# Reading the interface between a minibinder and an EspG protein

The starting design is a 63-residue minibinder that lays its third helix, and the loops on either side of it, against an ESAT-6 secretion system EspG family protein from Actinomycetes. Every structure and outcome here comes from computational prediction of the interface, not from measurement.

Target sequence: MRPIPRFWTTADADVPGPDGGNLALRVWGWSTTSLADAARVAADRLAQVRRKAEVGEPLQRGQYYPRLPLREETLAEVTAEDGTLLAVVTRNRYGAEVLNTDALLIADIDLPEPTRPSGGGLLGRFLGRGGTKAGPDPQEDALHRIDQFARAHPDLGVHTYRTAAGLRVLVTGGDLPPGTKAAEQVLRELDSDPVYILLCTTHETYRARLTPKPWRCGHAAKSVGWPYPEDRVGYAEQWVDRYNELATGYSSTHHLTSVGPAPTPQEQQVIQTHDWVSRATESLPLA

Starting binder sequence: GYPMTPEELQILRDALGPKYPGKYRRIVRFIERGNDLLLNFDDLVQTWYDRYMDLPDDADDDD

The two are predicted to dock like this:
């Protein structure tokens, strides 16, 4: 899979602003190998921005902050016996653990709230009643679509899970690298979210949240991004300790069904990590 | 926050198309309100997806 950089640092400079004053710049550098290499990358990128400013080029977000790799803290790696990197578990910006993999396809299916209040404002989702009788059940429709997919693809393993807000499908036995047309077609056939599809292509990985959204287990979102400034490391450590304590009462998935051919040993390593960390077979509330 | 570039807007239009105008506007609004200069476009789209994707479209959606 595409390496997720472990090392990030910034470089800073003042440059001429558009109104004749100084503009303070800060840019990222990153590396898969070392902080020293990340610092060299940051310095090189800052030098490029400074040259553009000195010749009077406009500074826009895309020129100032180009497309960057995923900036999330690596917590664990899943390595096959032959040394193949199968998956990486990272901490996302609000603090949940996320599985990153290209070894199997993951679809993320968002299900709409079943009802909205009649005066329905921005938060109508809090009235999750199953009382409306007039329309089809979105979960039943999505499960039927997954079943149709599995029947149309008898050579694929299809592993279905419930999440707090939807469904998750793991697809095994295919050659479905993220960002390919074949992968996109499978994701669209399963009715996966279009922003999720964009992000899989952008980062060249499938992603699955493994631990609760913090606000679903009674915690605040983590308020500082990784890497942490020295004066925020204590906050981040205390935040993680409290999050892990609160998360013990919850699963992030419930396994529903598995159909089709058995996963390969490498695919099974990824599924075992997914199911263990998300607590897919425990009788706990979803978060 | 910084205005989005035409390239960034086109990435979102290509992904969402005319079928998801509510999500397009919600993501654009979220990105344009951002004040952290160290979060790029991809960070902001991932953050929006992680936090807000499971919310329903709302009444401030412009069709």
């Amino acid at each position: 899979m595409r390496p997720i950089p472990r090392f990030w640092t910034t470089a800073d400079a003042d440059v001429p602003g558009p109104d004749g004053g100084n503009l303070a710049l800060r840019v990222w550098g990153w590396s898969t190998t070392s902080l020293a290499d990340a610092a060299r990358v940051a310095a090189d990128r800052l030098a490029q921005v400074r040259r553009k400013a000195e010749v009077g080029e406009p500074l826009q977000r895309g020129q100032y902050y180009p497309r960057l790799p995923l900036r999330e803290e690596t917590l664990a790696e899943v390595t096959a016996e032959d040394g193949t990197l199968l998956a990486v578990v990272t901490r996302n910006r609000y603090g949940a653990e996320v599985l990153n993999t290209d070894a199997l396809l993951i679809a993320d299916i968002d299900l709409p709230e079943p009802t909205r209040p009649s005066g329905g404002g921005l938060l109508g989702r809090f009235l999750g009643r199953g009382g409306t009788k007039a329309g089809p059940d979105p979960q039943e429709d999505a499960l039927h679509r997954i079943d149709q997919f599995a029947r149309a693809h008898p050579d694929l393993g299809v592993h279905t899970y419930r999440t707090a807000a939807g469904l998750r499908v793991l697809v095994t036995g295919g050659d479905l690298p993220p960002g390919t047309k074949a992968a996109e077609q499978v994701l669209r056939e399963l009715d996966s979210d279009p922003v999720y599809i964009l992000l899989c292509t952008t980062h060249e990985t499938y992603r699955a949240r493994l631990t609760p959204k913090p606000w679903r287990c009674g915690h605040a979102a983590k308020s500082v991004g990784w890497p942490y400034p020295e004066d925020r490391v204590g906050y981040a450590e205390q935040w993680v300790d409290r999050y892990n304590e609160l998360a013990t009462g919850y699963s992030s998935t419930h396994h529903l069904t598995s159909v089709g051919p058995a996963p390969t040993p490498q695919e099974q390593q990824v599924i075992q990590t997914h199911d263990w960390v998300s607590r897919a077979t425990e009788s706990l509330p979803l978060a | 926050g910084y205005p989005m570039t035409p390239e960034e807007l086109q990435i979102l239009r290509d992904a969402l198309g005319p079928k998801y105008p509510g999500k397009y506007r919600r993501i654009v609004r979220f990105i344009e309100r951002g004040n952290d200069l160290l979060l790029n476009f991809d960070d902001l789209v991932q953050t929006w997806y992680d936090r807000y994707m499971d919310l329903p479209d709302d009444a401030d959606d412009d069709d």

On the binder's third helix, Val45, Trp48 and Tyr49 cover a hydrophobic patch around target Val195 and Leu199. The first helix leans on nearby target Leu198. In the loop before the third helix, binder Leu38 rests against target Arg26 and Trp28, while in the loop after it, binder Asp54 meets target Lys213 and Arg216.

Each step makes substitutions in the parent, meaning the best design so far, and is judged against it.

## The loops flanking the third helix

Step 1 combines N40M and D54Y. Binder Asn40 hydrogen-bonds to the backbone of target Pro66 and touches Leu68, while binder Asp54 lies against target Ala165 and forms salt bridges with Lys213 and Arg216. The variant is expected to show far weaker binding than the parent. It has no reliable modelled placement on the target. Losing the salt bridges is a plausible cause, but the two substitutions cannot be separated.

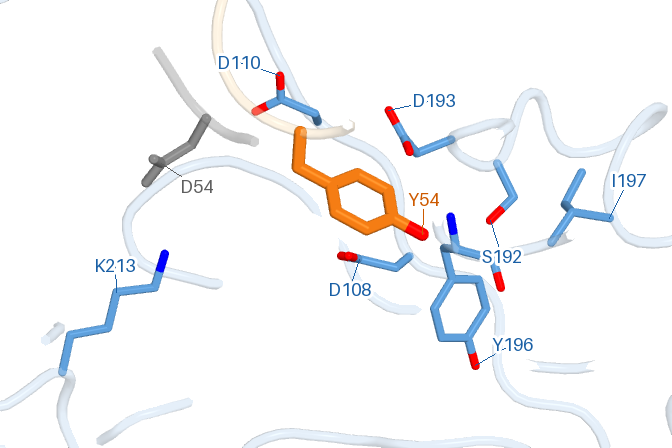
D54Y is laid onto the parent's pose near target Asp110, Asp193 and Lys213, with the old side chain gray, the new one orange and target residues blue. Here and below, any dashes link polar atoms that lie close in one sampled model; the text follows the consensus of the predictions, so the two can differ.

Step 2 makes G34D, at a loop glycine that only grazes target Arg61. If you make this substitution, predicted binding drops sharply. No trustworthy complex emerges, so contacts cannot explain why; the loop may tolerate aspartate's charge or size poorly.

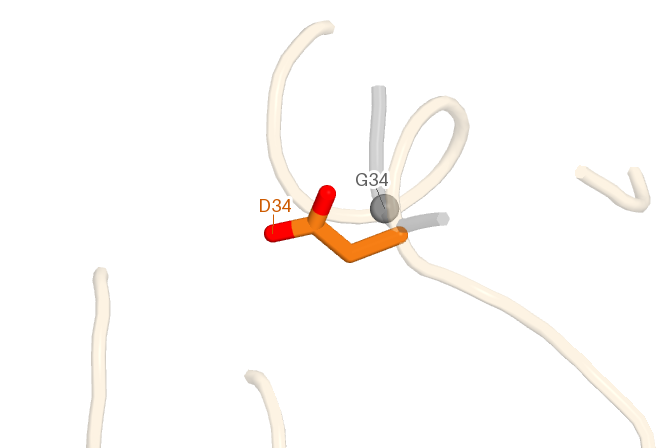
G34D is shown with no target residue close enough to be drawn.

## The third helix and its surroundings

Step 3 makes T47D, where the binder's threonine just brushes target Arg93. All told, the variant is predicted to bind more strongly, and it becomes the parent. Binder Asp47 now settles against target Arg93, whose positive charge probably suits a carboxylate. Binder Gln46 and Asp50 also gain contacts with target Arg207, and binder Arg51 gains a backbone hydrogen bond with target Lys213. This suggests a better-seated helix, although binder Leu16 leaves target Pro194.

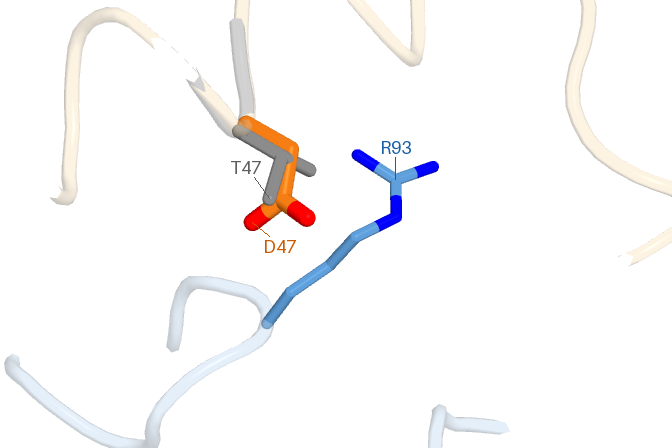
T47D is shown beside target Arg93.

Step 4 pairs K23Q with L38V. Lys23, on the binder's second helix, forms salt bridges with target Asp110 and Asp193. Binder Leu38 nestles against target Thr10, Arg26 and Trp28, with a backbone hydrogen bond to the tryptophan. After these substitutions, the binder is predicted to hold on far more loosely than the parent does. Its position becomes uncertain. Glutamine lacks lysine's charge and valine lacks leucine's reach, so either could be responsible.

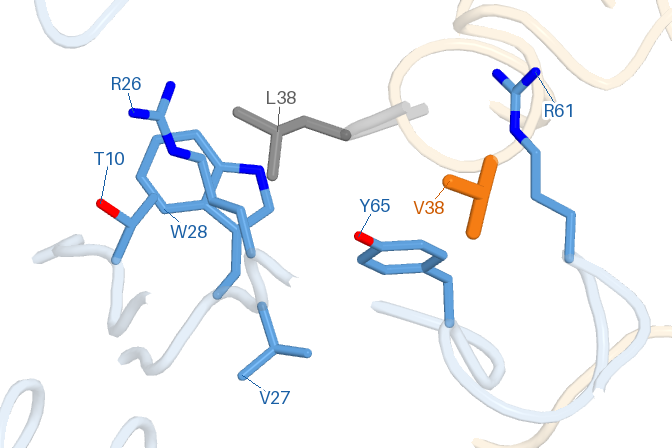
L38V is laid onto the parent's pose near target Thr10, Arg26 and Trp28.

Step 5 makes Q46F, at a third-helix glutamine lying against target Leu199 and Arg207. The variant is predicted to show much weaker binding than the parent. No dependable arrangement is found. A rigid aromatic ring may simply not fit where a slender, flexible amide does, even with a leucine nearby.

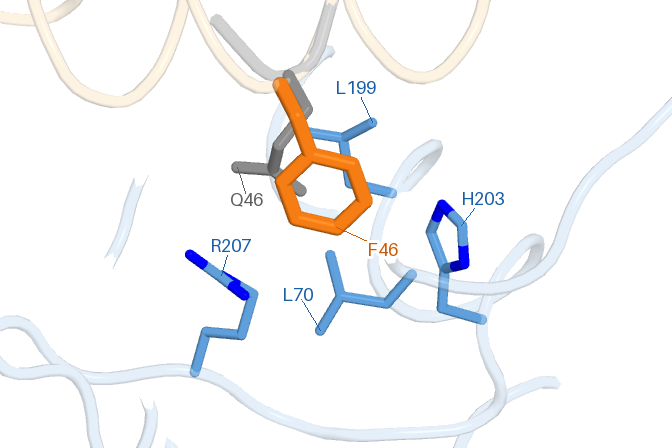
Q46F is shown among target Leu70, Leu199, His203 and Arg207.

Step 6 combines D36G and D50Y. Binder Asp36 makes a backbone hydrogen bond with target Arg61. Binder Asp50 has several target partners: a salt bridge with Arg207, packing with Tyr94 and backbone hydrogen bonds with Tyr94 and Lys213, despite the like charge of nearby Glu72. If you make both substitutions, computed binding falls steeply.

Binder Tyr50 still touches target Tyr94, but trades the salt bridge for a hydrogen bond. Binder Gly36 has no lasting contact, and its neighbours Leu38 and Leu39 lose backbone hydrogen bonds with target Trp28 and Arg61, respectively. Both the loosened loop and the lost charge pair may contribute.

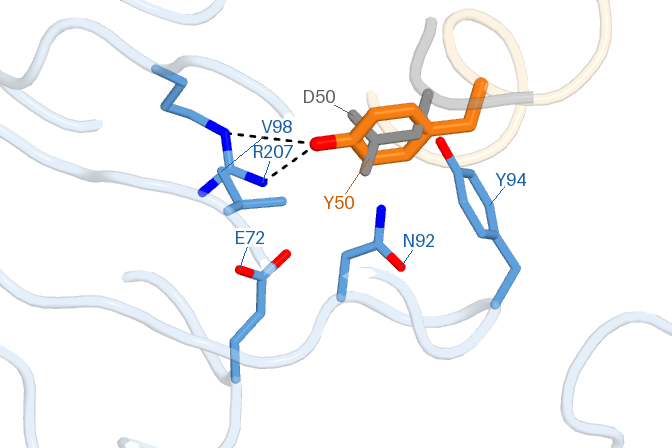
D50Y is shown with target Glu72, Tyr94 and Arg207.

## Around target Arg61 and Leu68

Step 7 pairs G1D with N40I. The binder's terminal Gly1 skims target Arg61, and in this parent its Asn40 rests on target Tyr65 and Leu68. All told, the variant is expected to bind far more weakly. With no credible complex to inspect, the loss cannot be assigned to either substitution.

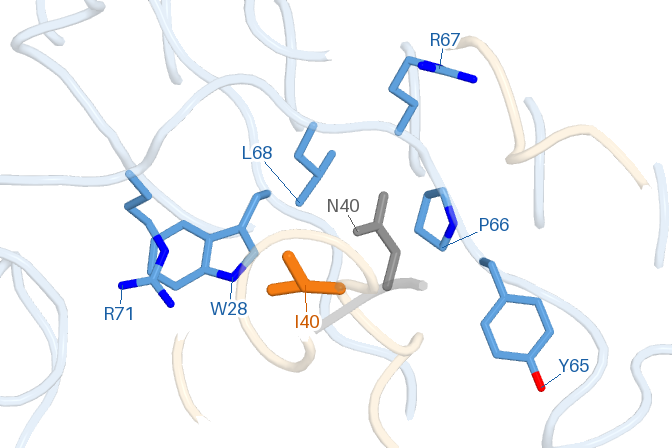
N40I is shown near target Tyr65, Pro66, Arg67 and Leu68.

Step 8 makes G34S, at a glycine that now forms a backbone hydrogen bond with target Arg61. After G34S, the binder is predicted to hold on more tightly, and this variant becomes the parent. The contacts do not readily explain the gain: binder Ser34 only grazes target Arg61, and binder Asn40 leaves target Tyr65, though binder Leu16 regains target Pro194. Taken with G34D, the result suggests that the loop accepts a small neutral side chain more readily than a larger, charged one.

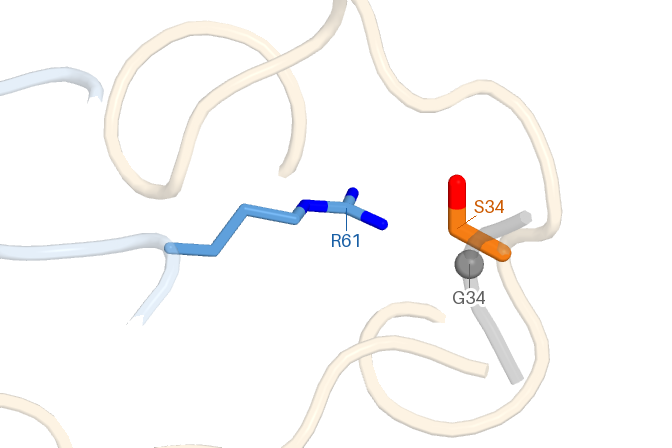
G34S is shown beside target Arg61.

## From the end of the third helix to the loop before it

Step 9 combines D36E and R51Y. Binder Asp36 has a backbone hydrogen bond with target Arg61 and a salt bridge with Arg93. Binder Arg51 lies along target Tyr94 and Trp215, makes a backbone hydrogen bond with Lys213 and sits near the like-charged Arg93. The variant is expected to show far weaker binding than the parent. It cannot be placed with confidence, and either the longer acid or the new ring could be at fault.

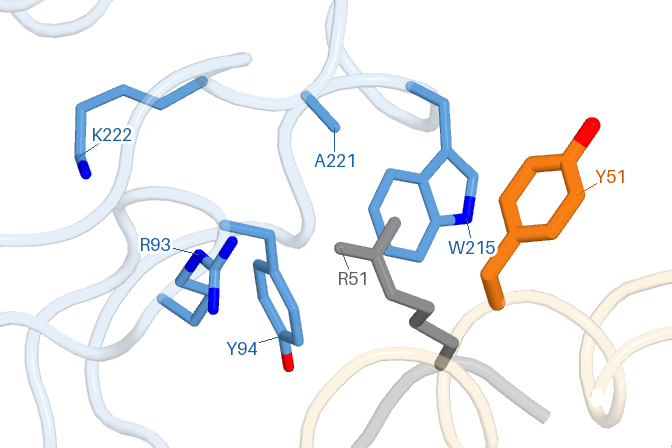
R51Y is shown with target Arg93, Tyr94 and Trp215.

Step 10 pairs I11E with N40S. Ile11, on the binder's first helix, touches target Leu198, and binder Asn40 contacts target Leu68 and hydrogen-bonds to the Pro66 backbone. If you make these substitutions, predicted binding stays about the same, and the parent is kept. Binder Glu11 still touches target Leu198 and adds a salt bridge with Arg67. Binder Ser40 keeps target Leu68 but loses the hydrogen bond. The gain and loss may cancel, or both may be minor.

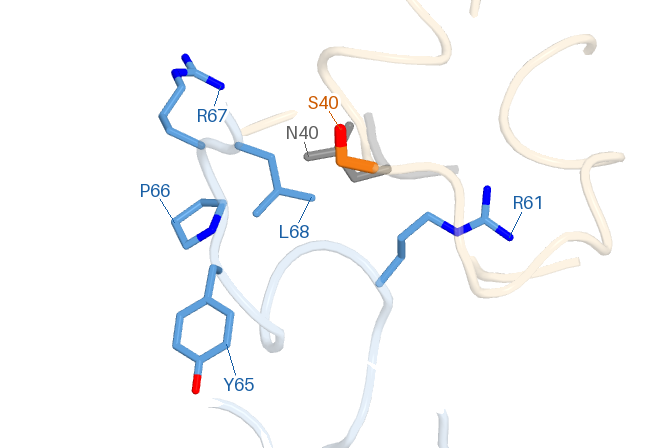
N40S is shown near target Pro66, Arg67 and Leu68.

Step 11 makes R51Y alone, replacing the arginine that lies along target Tyr94 and Trp215. All told, the variant is computed to bind much more weakly. Again there is no reliable placement, so R51Y does heavy damage without D36E. Arginine's long, flexible chain probably fits these aromatic rings in a way tyrosine cannot, outweighing any repulsion from target Arg93.

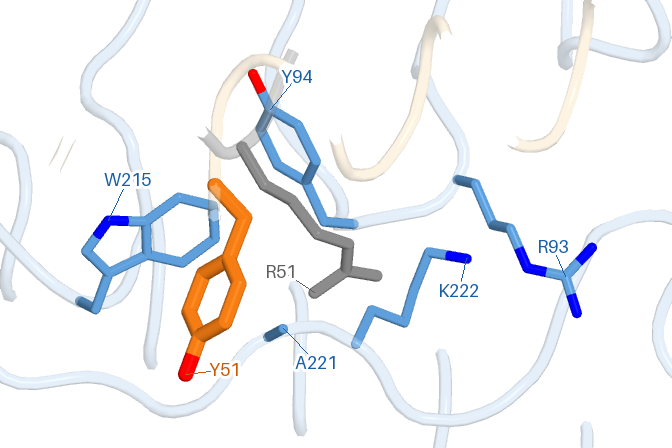
R51Y is shown among target Arg93, Tyr94, Trp215 and Ala221.

Step 12 makes N40I alone, removing the amide that bonds to the backbone of target Pro66 beside Leu68. After N40I, the binder is predicted to hold on more loosely than the parent does. Binder Ile40 touches target Arg67 and Leu68 but loses the hydrogen bond. Elsewhere, binder Asp47 gains a salt bridge with target Arg93, and binder Leu16 slips off target Pro194. Since serine also lost the bond and was tolerated alongside I11E, isoleucine's branched, nonpolar bulk may be part of the cost.

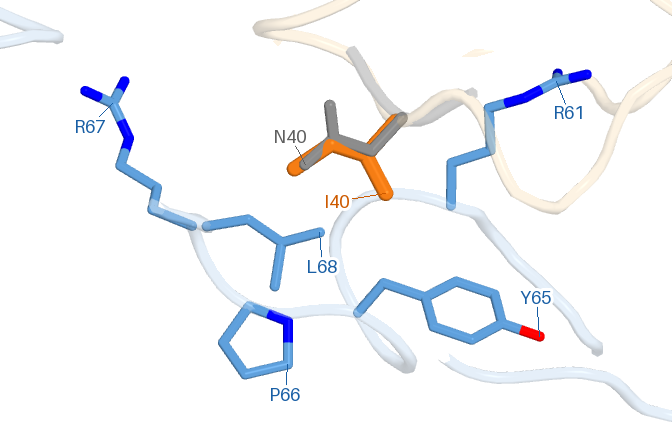
N40I is shown with target Arg61, Pro66, Arg67 and Leu68.

## Loops near target Asp110 and Pro194

Step 13 combines Y20A and L55I. Binder Tyr20 rests on target Pro194, and binder Leu55 scarcely reaches target Asp110. The variant is expected to show binding on par with the parent, which is kept. Neither new residue holds a steady contact, and binder Asp42 stops packing against target Arg67. These contacts appear to contribute little.

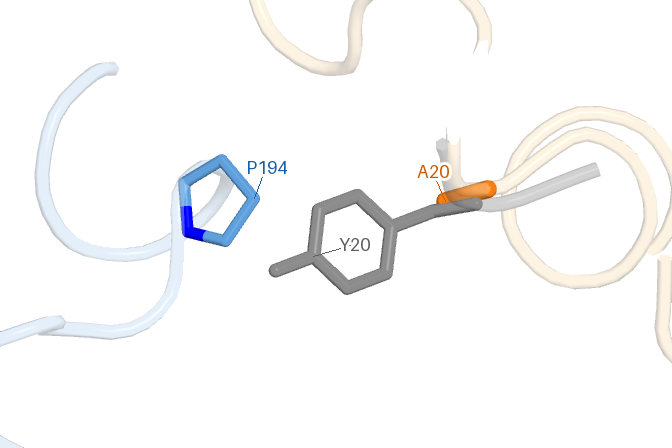
Y20A is shown beside target Pro194.

Step 14 pairs L37P with M53G. Binder Leu37 lightly brushes target Arg61 and Tyr65, while binder Met53 lies against target Asp110. If you make both substitutions, predicted binding goes up, and both are carried forward. Binder Pro37 keeps the same faint contacts, and binder Gly53 only skims target Asp110 and Asp193. Binder Lys23 gains a salt bridge with target Asp110, while binder Leu16 loses target Pro194. Proline may steady its loop, or removing methionine may give the lysine room, but neither substitution is tested alone.

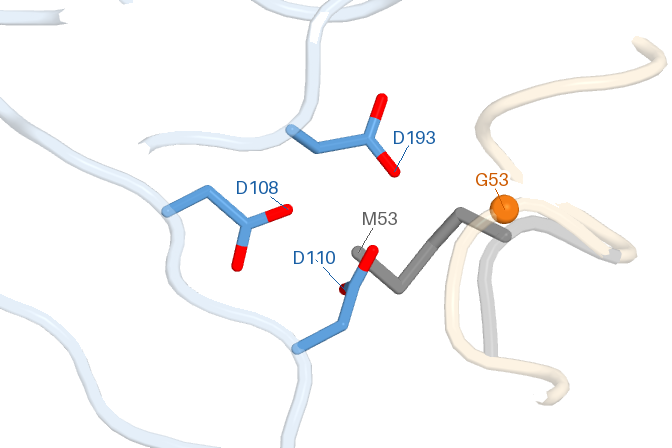
M53G is shown near target Asp108, Asp110 and Asp193.

## The whole interface

The best design overall carries G34S, L37P, T47D and M53G, and is predicted to bind far more strongly than the starting design.

Its sequence: GYPMTPEELQILRDALGPKYPGKYRRIVRFIERSNDPLLNFDDLVQDWYDRYGDLPDDADDDD

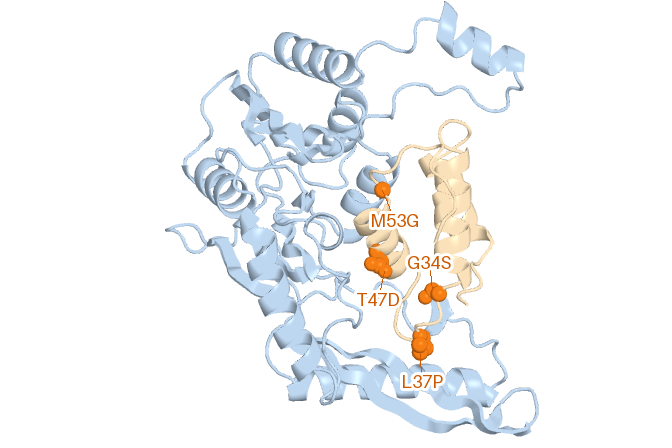
The whole final complex is shown with the target pale blue, the binder pale orange and side chains that differ from the start as orange spheres.

The predictions favor a third helix that covers target Val195 and Leu199 with hydrophobic side chains, although binder Val45, Trp48 and Tyr49 are never varied. On that helix they favor glutamine over phenylalanine at 46, aspartate at 47 facing target Arg93, and arginine at 51 along target Tyr94 and Trp215. Paired substitutions suggest, less firmly, keeping the binder's charged Lys23, Asp36, Asp50 and Asp54, and its hydrophobic Leu38.

In the binder's loops, the predictions favor serine at 34, a small polar residue at 40, and proline at 37 together with glycine at 53, while positions 20 and 55 look permissive. They argue against aspartate at 34, isoleucine at 40, and aromatic rings in place of the third helix's flexible polar side chains.